The starting design is a 70-residue minibinder that rests a strand and a helix against the FCP1 homology domain of Drosophila melanogaster TIM50-B, a subunit of the mitochondrial inner membrane import translocase.

Starting design: SILKLEGKNVYLLDKKSGDPLIHKVFKTEEDAKEQYEKYKKVRAKEEAERAKLRAELGISEDEEEEALLQ

Target: YVQPPYTLVLEIKDVLVHPDWTYETGWRFKKRPGVDVFLKECAKYFEIVVYTAEQGVTVFPLVDALDPNGCIMYRLVRDSTHFDGGHHVKNLDNLNRDLKRVVVVDWDRNSTKFHPSNSFSIPRWSGNDNDTTLFELTSFLSVL

Predicted structure:
């Protein structure tokens, strides 16, 4: 048994996917460029956990569709956040992991404010097809 | 993209806009420097490999960038 040395905590909305509407499809979630490669490569080095302020009814079907190969080990939803100052803040103590080995990726600084030194800040994804952030982030995380 | 070390901060900046693509604040300046040096080495290796491939294929840096976005 070999456990990955780090835990990677990922927000879903506007990090991995973006909500999209068309008359042909209705509401769908658009995948950020490189997300499939990102999950596959990061799973080599990290225990991957999704942690989001969204509710389970939305998150669980979305993660099932996004991650058919099971790279994401755990899913924490709104019930696992602490409401503080109008924000659903992620509490990494809920992971029961050594925080020195926990990294969070999120666009929203308010959601990660309890643990600023654990956080990678990336721009909120707008759904643009020319985004390269996940490719760059894959390389950056590979050398932690 | 441009890798930058500033105190406890490591940034990856967009070449065109100068905007941060990735920002990490470390607990200490020593940790930030260590990560910066590790990532600098990786980026240099990746760029050397891409430059070798560009030369072998006879394509420009702009042509490679366009292909990577497809």
């Amino acid at each position: 048994y070999v456990q990955p040395p780090y835990t990677l905590v990922l927000e879903i909305k506007d990090v991995l996917v973006h909500p999209d509407w068309t008359y042909e499809t209705g509401w769908r979630f658009k995948k950020r460029p490189g997300v499939d490669v990102f999950l596959k490569e990061c799973a080599k080095y990290f225990e991957i956990v999704v942690y989001t302020a969204e509710q389970g009814v939305t998150v669980f079907p979305l993660v099932d569709a996004l991650d058919p190969n099971g790279c994401i080990m755990y899913r924490l939803v709104r019930d696992s956040t602490h409401f503080d100052g109008g924000h659903h803040v992620k509490n990494l103590d809920n992971l029961n992991r050594d925080l020195k080995r926990v990294v969070v990726v999120d666009w929203d600084r308010n959601s990660t404010k309890f643990h600023p030194s654990n956080s990678f800040s990336i721009p909120r994804w707008s759904g643009n097809d020319n985004d390269t952030t996940l490719f760059e982030l894959t390389s950056f995380l590979s050398v932690l | 993209s441009i890798l930058k070390l500033e105190g406890k901060n490591v940034y990856l900046l967009d070449k065109k806009s100068g905007d941060p693509l990735i920002h990490k604040v470390f607990k200490t300046e020593e940790d930030a420097k260590e990560q910066y040096e590790k990532y600098k080495k990786v980026r240099a290796k990746e760029e050397a490999e891409r430059a070798k491939l560009r030369a072998e294929l006879g394509i420009s840096e702009d042509e490679e960038e366009e292909a990577l976005l497809q």

On the binder's third strand, His23 pairs backbone to backbone with target Ser121, while Ile22 and Lys24 lie against target Phe120. From the binder's first helix, Tyr39 meets target Phe140 and Val143, Arg43 forms a salt bridge with target Glu136, and Glu46 hydrogen-bonds to target Ser139.

Every structure and binding effect here is computed, not measured. Mutations are always in the binder, and each mutant is made from the template, the best design so far.

## Positions 10, 28 and 35

What comes of three conservative mutations, Val10 to Ile, Thr28 to Ser and Gln35 to Asn? The mutant ties with the template in silico and is set aside. Ile10 only grazes target Phe140, where valine packed, and the shorter Asn35 loses target Leu144. Position 28 stays out of contact. Binder Leu3 and Leu12 pick up target Phe140, perhaps offsetting the losses.

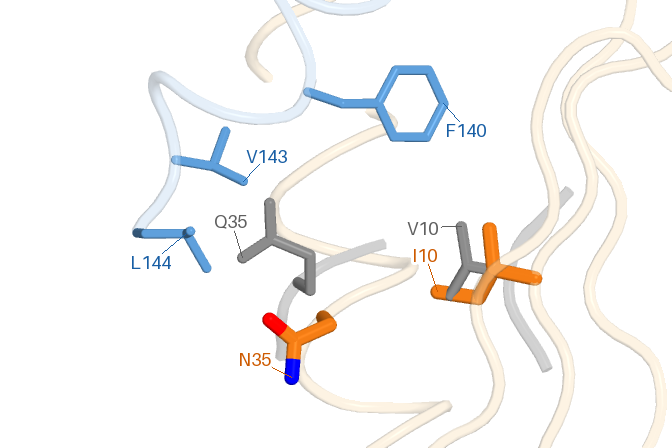
Gln35 to Asn and Val10 to Ile near target Phe140, Val143 and Leu144, with old side chains gray, new ones orange and target residues blue. Only one of the repeated predictions is pictured each time, with dashes for its possible hydrogen bonds; the text follows the consensus of the predictions, so the two can differ.

## Along the strands

How do Val10 to Leu, Leu21 to Val and Val25 to Met fare? By the model, binding is about as likely as before, and the template stays. Val10 lay against target Phe140, while the other two only brushed the target. All three remain hydrophobic, but the mutant cannot be placed reliably, so its contacts are unknown.

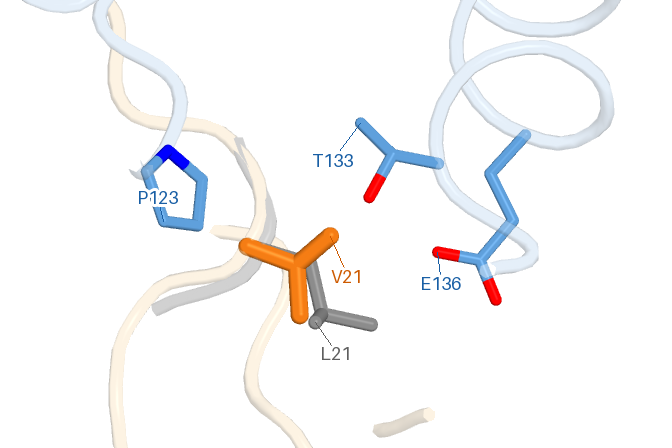
Leu21 to Val, with target Pro123, Thr133 and Glu136.

## Positions 1, 22 and 24

What if we change Ser1 to Gly, Ile22 to Leu and Lys24 to Phe? Performance in silico is about level, so nothing is kept. Ser1 hardly reached the target, whereas Ile22 and Lys24 both touched target Phe120. A phenylalanine side chain cannot make lysine's hydrogen bond to the backbone of target Ser117, and the pose is too uncertain to show what it does instead.

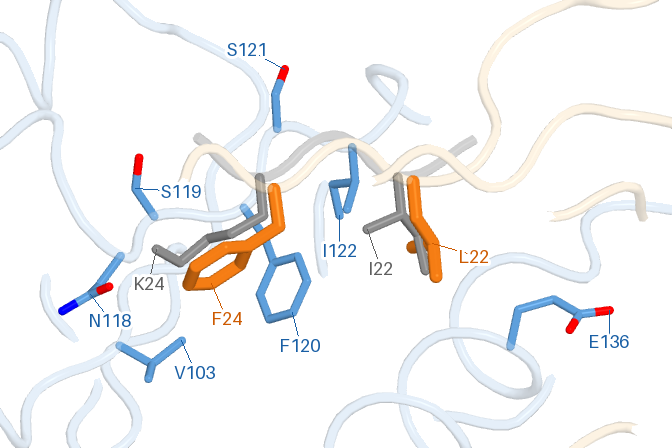
Ile22 to Leu and Lys24 to Phe around target Ser119, Phe120 and Glu136.

## A histidine and two charges

What follows from His23 to Leu, Lys38 to Glu and Arg54 to Glu? This mutant underperforms in silico and is dropped. His23 paired with target Ser121, Lys38 leaned on target Val143, and Arg54 had no lasting partner. Leucine can still make backbone bonds, so the cost may lie in losing the histidine ring or reversing two charges. No dependable pose settles it.

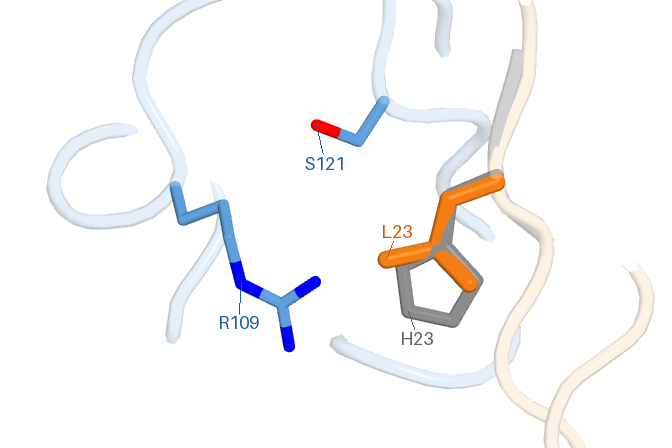
His23 to Leu beside target Arg109 and Ser121.

## Positions 22, 24 and 39

Do Ile22 to Leu and Lys24 to Phe behave differently alongside Tyr39 to Phe? The model again finds binding about equally likely, and the template stands. Leu22 keeps isoleucine's partners. Phe24 trades the bond to target Ser117 for packing against target Val103 and Asn118. Phe39, lacking a hydroxyl, loses the bond to target Glu136 and also leaves target Val143, though it stays on Phe140. Added packing may balance the lost hydrogen bonds.

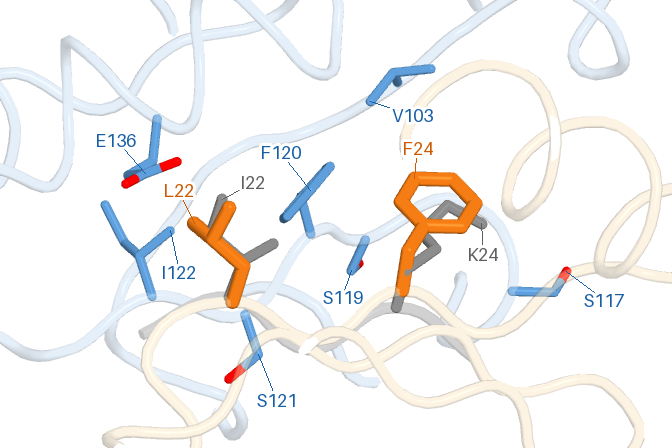
Ile22 to Leu and Lys24 to Phe near target Val103, Ser117, Phe120 and Glu136.

## Positions 20 and 35

What about Pro20 to Val with Gln35 to Asn? The pair outperforms in silico, and this mutant becomes the template. Val20, like proline, just skims target Pro123, and Asn35 gives up target Leu144. Binder Leu3 and Leu12 replace Val10 on target Phe140, and binder Ser1 bonds to target Glu136. The first mutant gained those same contacts without benefit, so they do not explain the result. Removing proline may let the loop before the third strand relax.

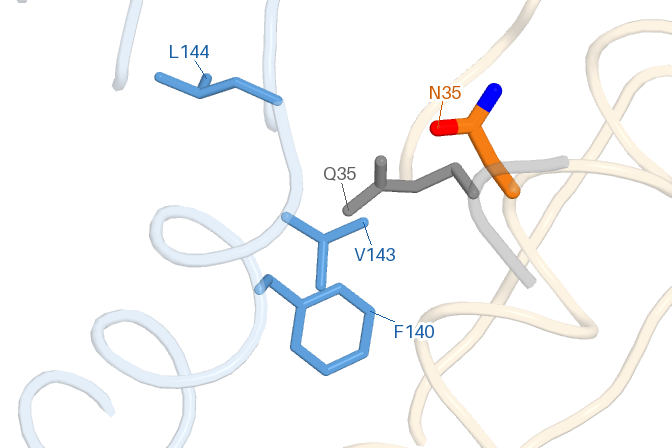
Gln35 to Asn, with target Phe140, Val143 and Leu144.

## Positions 21 and 31

Where do Leu21 to Lys and Asp31 to Glu take us? To a design less likely to bind, by the model, so the template holds. Where leucine made only glancing contact, Lys21 hydrogen-bonds to target Thr132 and forms a salt bridge with target Glu136. Position 31 stays clear of the target. However, binder Ser1 loses its bond, and binder Tyr39 leaves target Phe120 and Val143. Since binder Arg43 already pairs with target Glu136, a second positive charge may crowd the site.

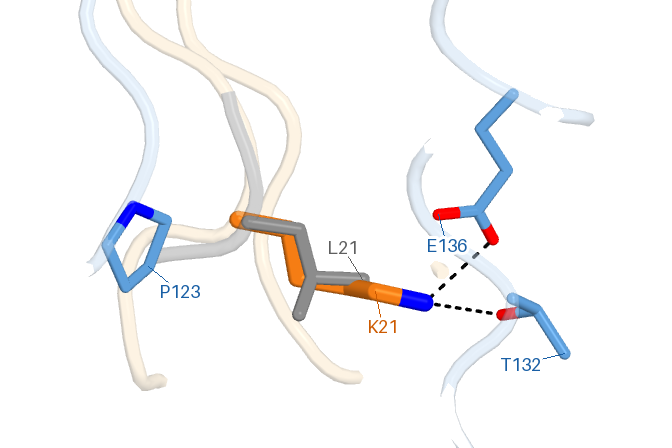
Leu21 to Lys among target Pro123, Thr132 and Glu136.

## Positions 22, 39 and 43

What happens with Ile22 to Val, Tyr39 to Trp and Arg43 to His? The mutant underperforms by a wide margin in silico and is discarded. Ile22 and Tyr39 both lay on target Phe120 and Phe140, and Arg43 paired with target Glu136. Shrinking one packing residue while enlarging the other may spoil their fit, but with no trustworthy pose we cannot single out a cause.

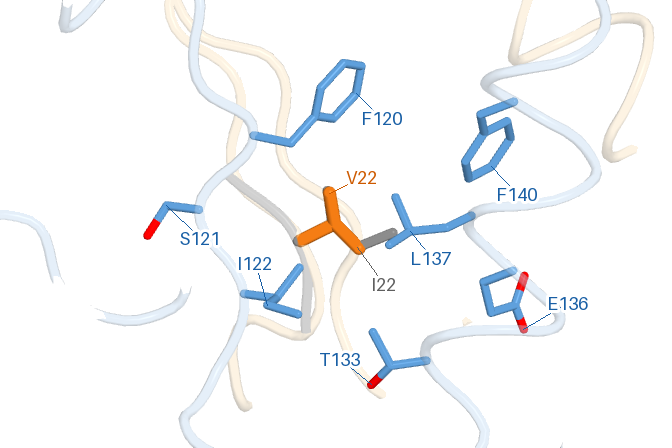
Ile22 to Val amid target Phe120, Glu136, Leu137 and Phe140.

## Positions 3, 25 and 46

How does the model judge Leu3 to Phe, Val25 to Gln and Glu46 to Leu? It finds binding far less likely, and none is kept. Leu3 rested on target Phe140, Val25 skirted target Pro116, and Glu46 bonded to target Ser139. Leucine's side chain cannot make that bond, and Phe3 may be too bulky, though the mutant's placement is unresolved.

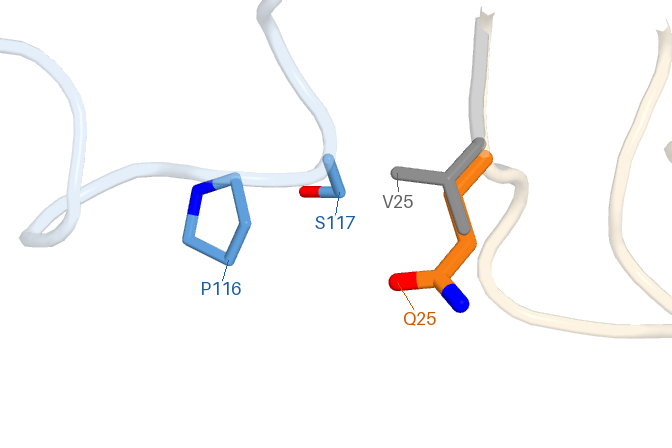
Val25 to Gln beside target Pro116 and Ser117.

## One mutation in each helix

What do Arg43 to Leu and Glu65 to Met do? They make little difference in silico, and the template is retained. Leu43 gives up the salt bridge to target Glu136 and settles on target Phe140. Met65 packs against target Thr132, which glutamate scarcely reached. The arginine's salt bridge therefore seems replaceable, at least when new nonpolar contacts accompany its loss.

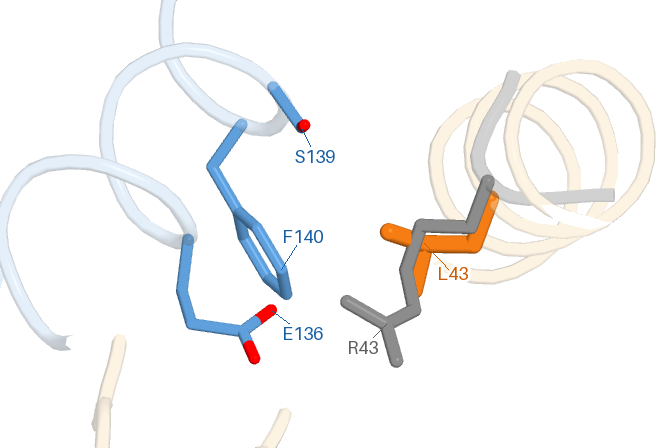
Arg43 to Leu, with target Glu136, Ser139 and Phe140.

## Positions 24, 42 and 43

And Lys24 to Gln, Val42 to Tyr and Arg43 to Lys? Together they underperform severely in silico and are left behind. Lys24 bonded to target Ser117, Val42 sat against target Val143, and Arg43 paired with target Glu136. Positions 24 and 43 have tolerated other replacements, which casts suspicion on the large Tyr42, but no reliable pose supports that guess.

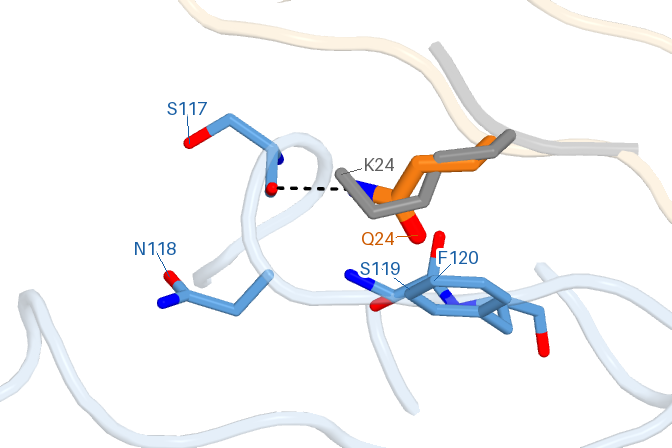
Lys24 to Gln along target Ser117, Asn118, Ser119 and Phe120.

## Three aromatic side chains

What would you expect from His23 to Trp, Lys38 to Trp and Leu69 to Phe? The mutant is about as likely to bind, by the model, and is not adopted. Its pose, however, is different. Trp23 loses target Arg109 and Ser121, position 38 moves from target Val143 to a patch around Tyr74, and position 69 leaves target Phe135 for one around Phe29. We thus learn little about these rings at the original site.

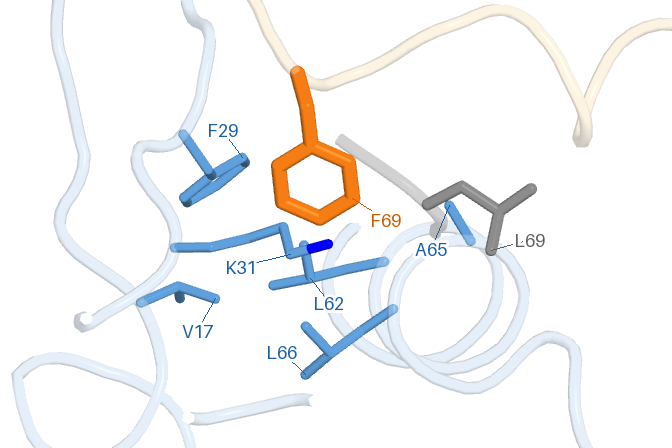
Leu69 to Phe near target Phe29, Lys31, Leu62 and Leu66, with the old binder laid onto the new pose.

## Positions 21, 43 and 60

What results when Leu21 to Lys and Arg43 to Leu come together with Ser60 to Thr? This mutant greatly outperforms in silico and takes over as template. Lys21 engages target Thr132 and Glu136, Leu43 lies on target Phe140, and position 60 remains out of contact.

Recall that Lys21 appeared in a setback and Leu43 in a tie. A plausible reading is that they divide the work: lysine takes over the target's glutamate with no competing arginine, while leucine covers the nearby ring. Their companion mutations differed, so this remains an inference.

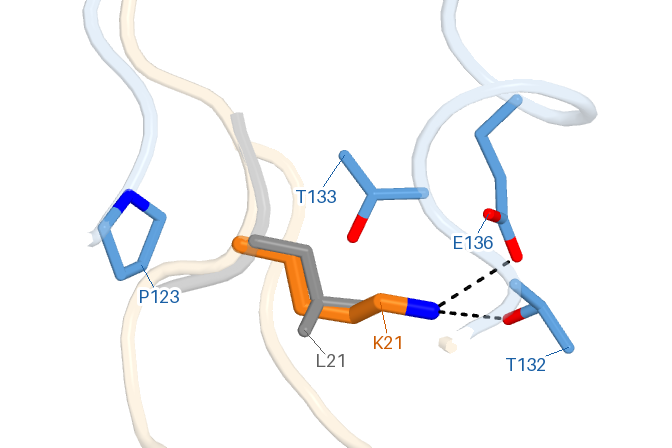
Leu21 to Lys, with target Pro123, Thr132, Thr133 and Glu136.

## Two loop lysines

Do Lys8 to Leu and Lys27 to Glu matter? Hardly, by the model, and the template is unchanged. Position 8 has no stable target contact either way. Glu27 hydrogen-bonds to target Ser117, where lysine packed, suggesting that this neutral polar edge accepts either charge.

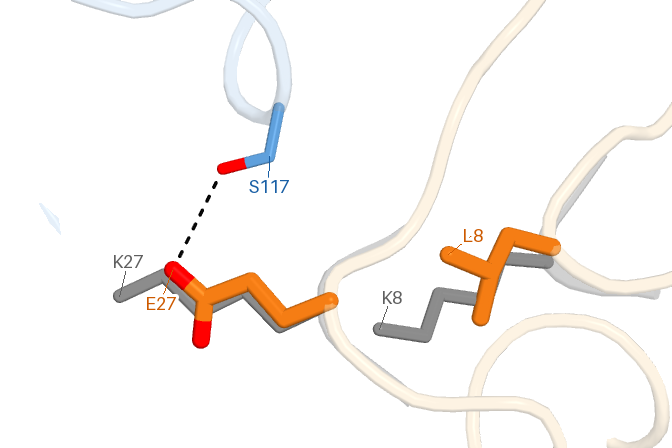
Lys27 to Glu and Lys8 to Leu, with target Ser117.

## Three lysines

What if Lys33 to Gln joins Lys8 to Leu and Lys27 to Glu? The result is another draw in silico, and none carries forward. Glu27 both bonds to and rests against target Ser117, while positions 8 and 33 stay off the interface. The binder's second helix loses contacts with target Thr132 and Pro33 at no evident net cost.

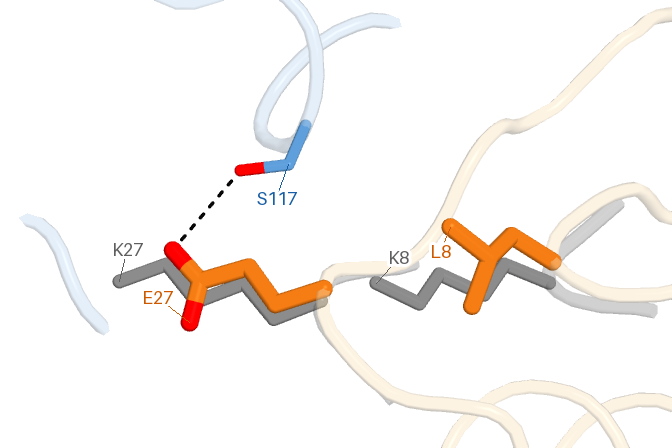
Lys27 to Glu and Lys8 to Leu in the triple mutant, with target Ser117.

## Positions 25 and 68

How do the larger side chains of Val25 to Leu and Leu68 to Tyr perform? They roughly match the template in silico and are not kept. Leu25 still only brushes target Pro116, Ser117 and Ser119, and Tyr68 meets target Phe135 as leucine did. The extra bulk finds no new partner.

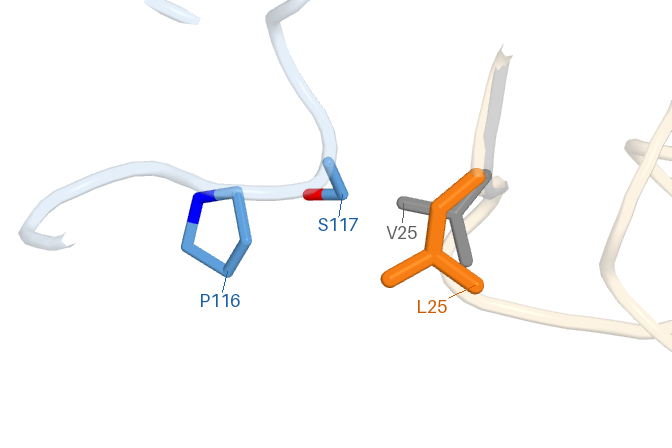
Val25 to Leu next to target Pro116 and Ser117.

## Three helical positions

What is the effect of Asp31 to Glu, Leu53 to Arg and Glu66 to Ala? Binding becomes more likely, by the model, and all three enter the template. None of these positions touches the target steadily before or after, so contacts offer no explanation. Helix stability or overall charge might contribute. Glu31 also appeared in an underperforming mutant, and no single mutation can claim the credit.

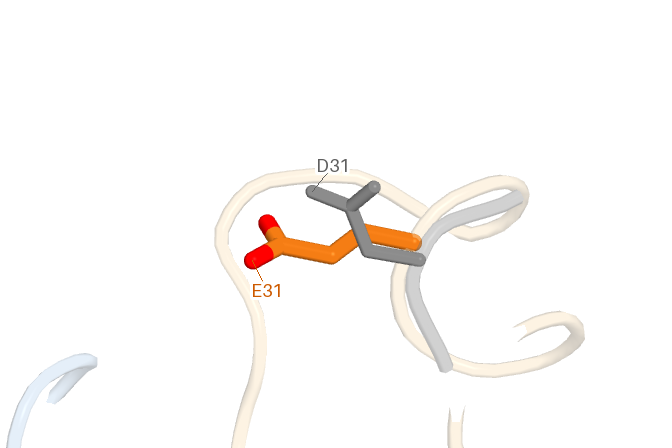
Asp31 to Glu, with no target residue close enough to draw.

## Positions 12, 24 and 39

What do we get from Leu12 to Met, Lys24 to Trp and Tyr39 to Phe? A mutant far less likely to bind, by the model, which leaves the template in place. Met12 keeps leucine's partners. Trp24 abandons target Ser117 and reaches target Phe140, while Phe39 and binder Ile22 both lose target Phe120. Binder Lys21 also loses its bond to target Thr132. Phenylalanines at 24 and 39 were tolerated in the starting design, so the larger tryptophan may be displacing its neighbours.

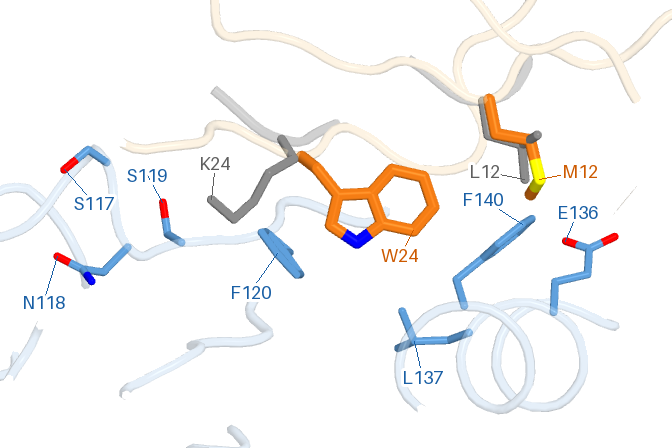
Lys24 to Trp and Leu12 to Met near target Ser117, Phe120, Glu136 and Phe140.

## What this target wants

The best design carries Pro20 to Val, Leu21 to Lys, Asp31 to Glu, Gln35 to Asn, Arg43 to Leu, Leu53 to Arg, Ser60 to Thr and Glu66 to Ala. It far outperforms the start in silico, and its interface is predicted with confidence.

Final design: SILKLEGKNVYLLDKKSGDVKIHKVFKTEEEAKENYEKYKKVLAKEEAERAKRRAELGITEDEEEAALLQ

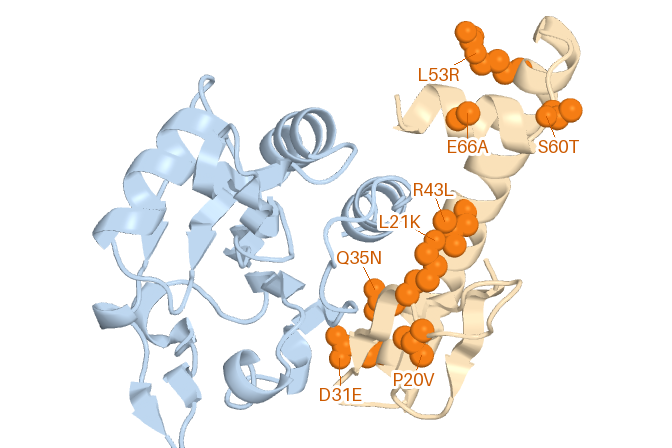
The final complex, with the target pale blue, the binder pale orange and side chains that differ from the start as orange spheres.

The predictions favor hydrophobic cover for target Phe120, Phe140 and Val143, supplied by binder Leu3, Leu12, Ile22, Tyr39, Val42 and Leu43. Polar contacts border this patch: binder His23 pairs with the backbone of target Ser121, binder Lys24 bonds to target Ser117, and binder Glu46 to target Ser139. For target Glu136, they favor one positively charged partner, lysine at binder position 21, combined with leucine at 43.

Binder positions 25, 27 and 68 appear more forgiving, and mutations outside the interface can also help. The predictions caution against combining Lys21 with Arg43, and against extra aromatic bulk around the central patch. Binder Phe3, Trp24, Trp39 and Tyr42 each appear in a mutant far less likely to bind, by the model, although none is tested alone.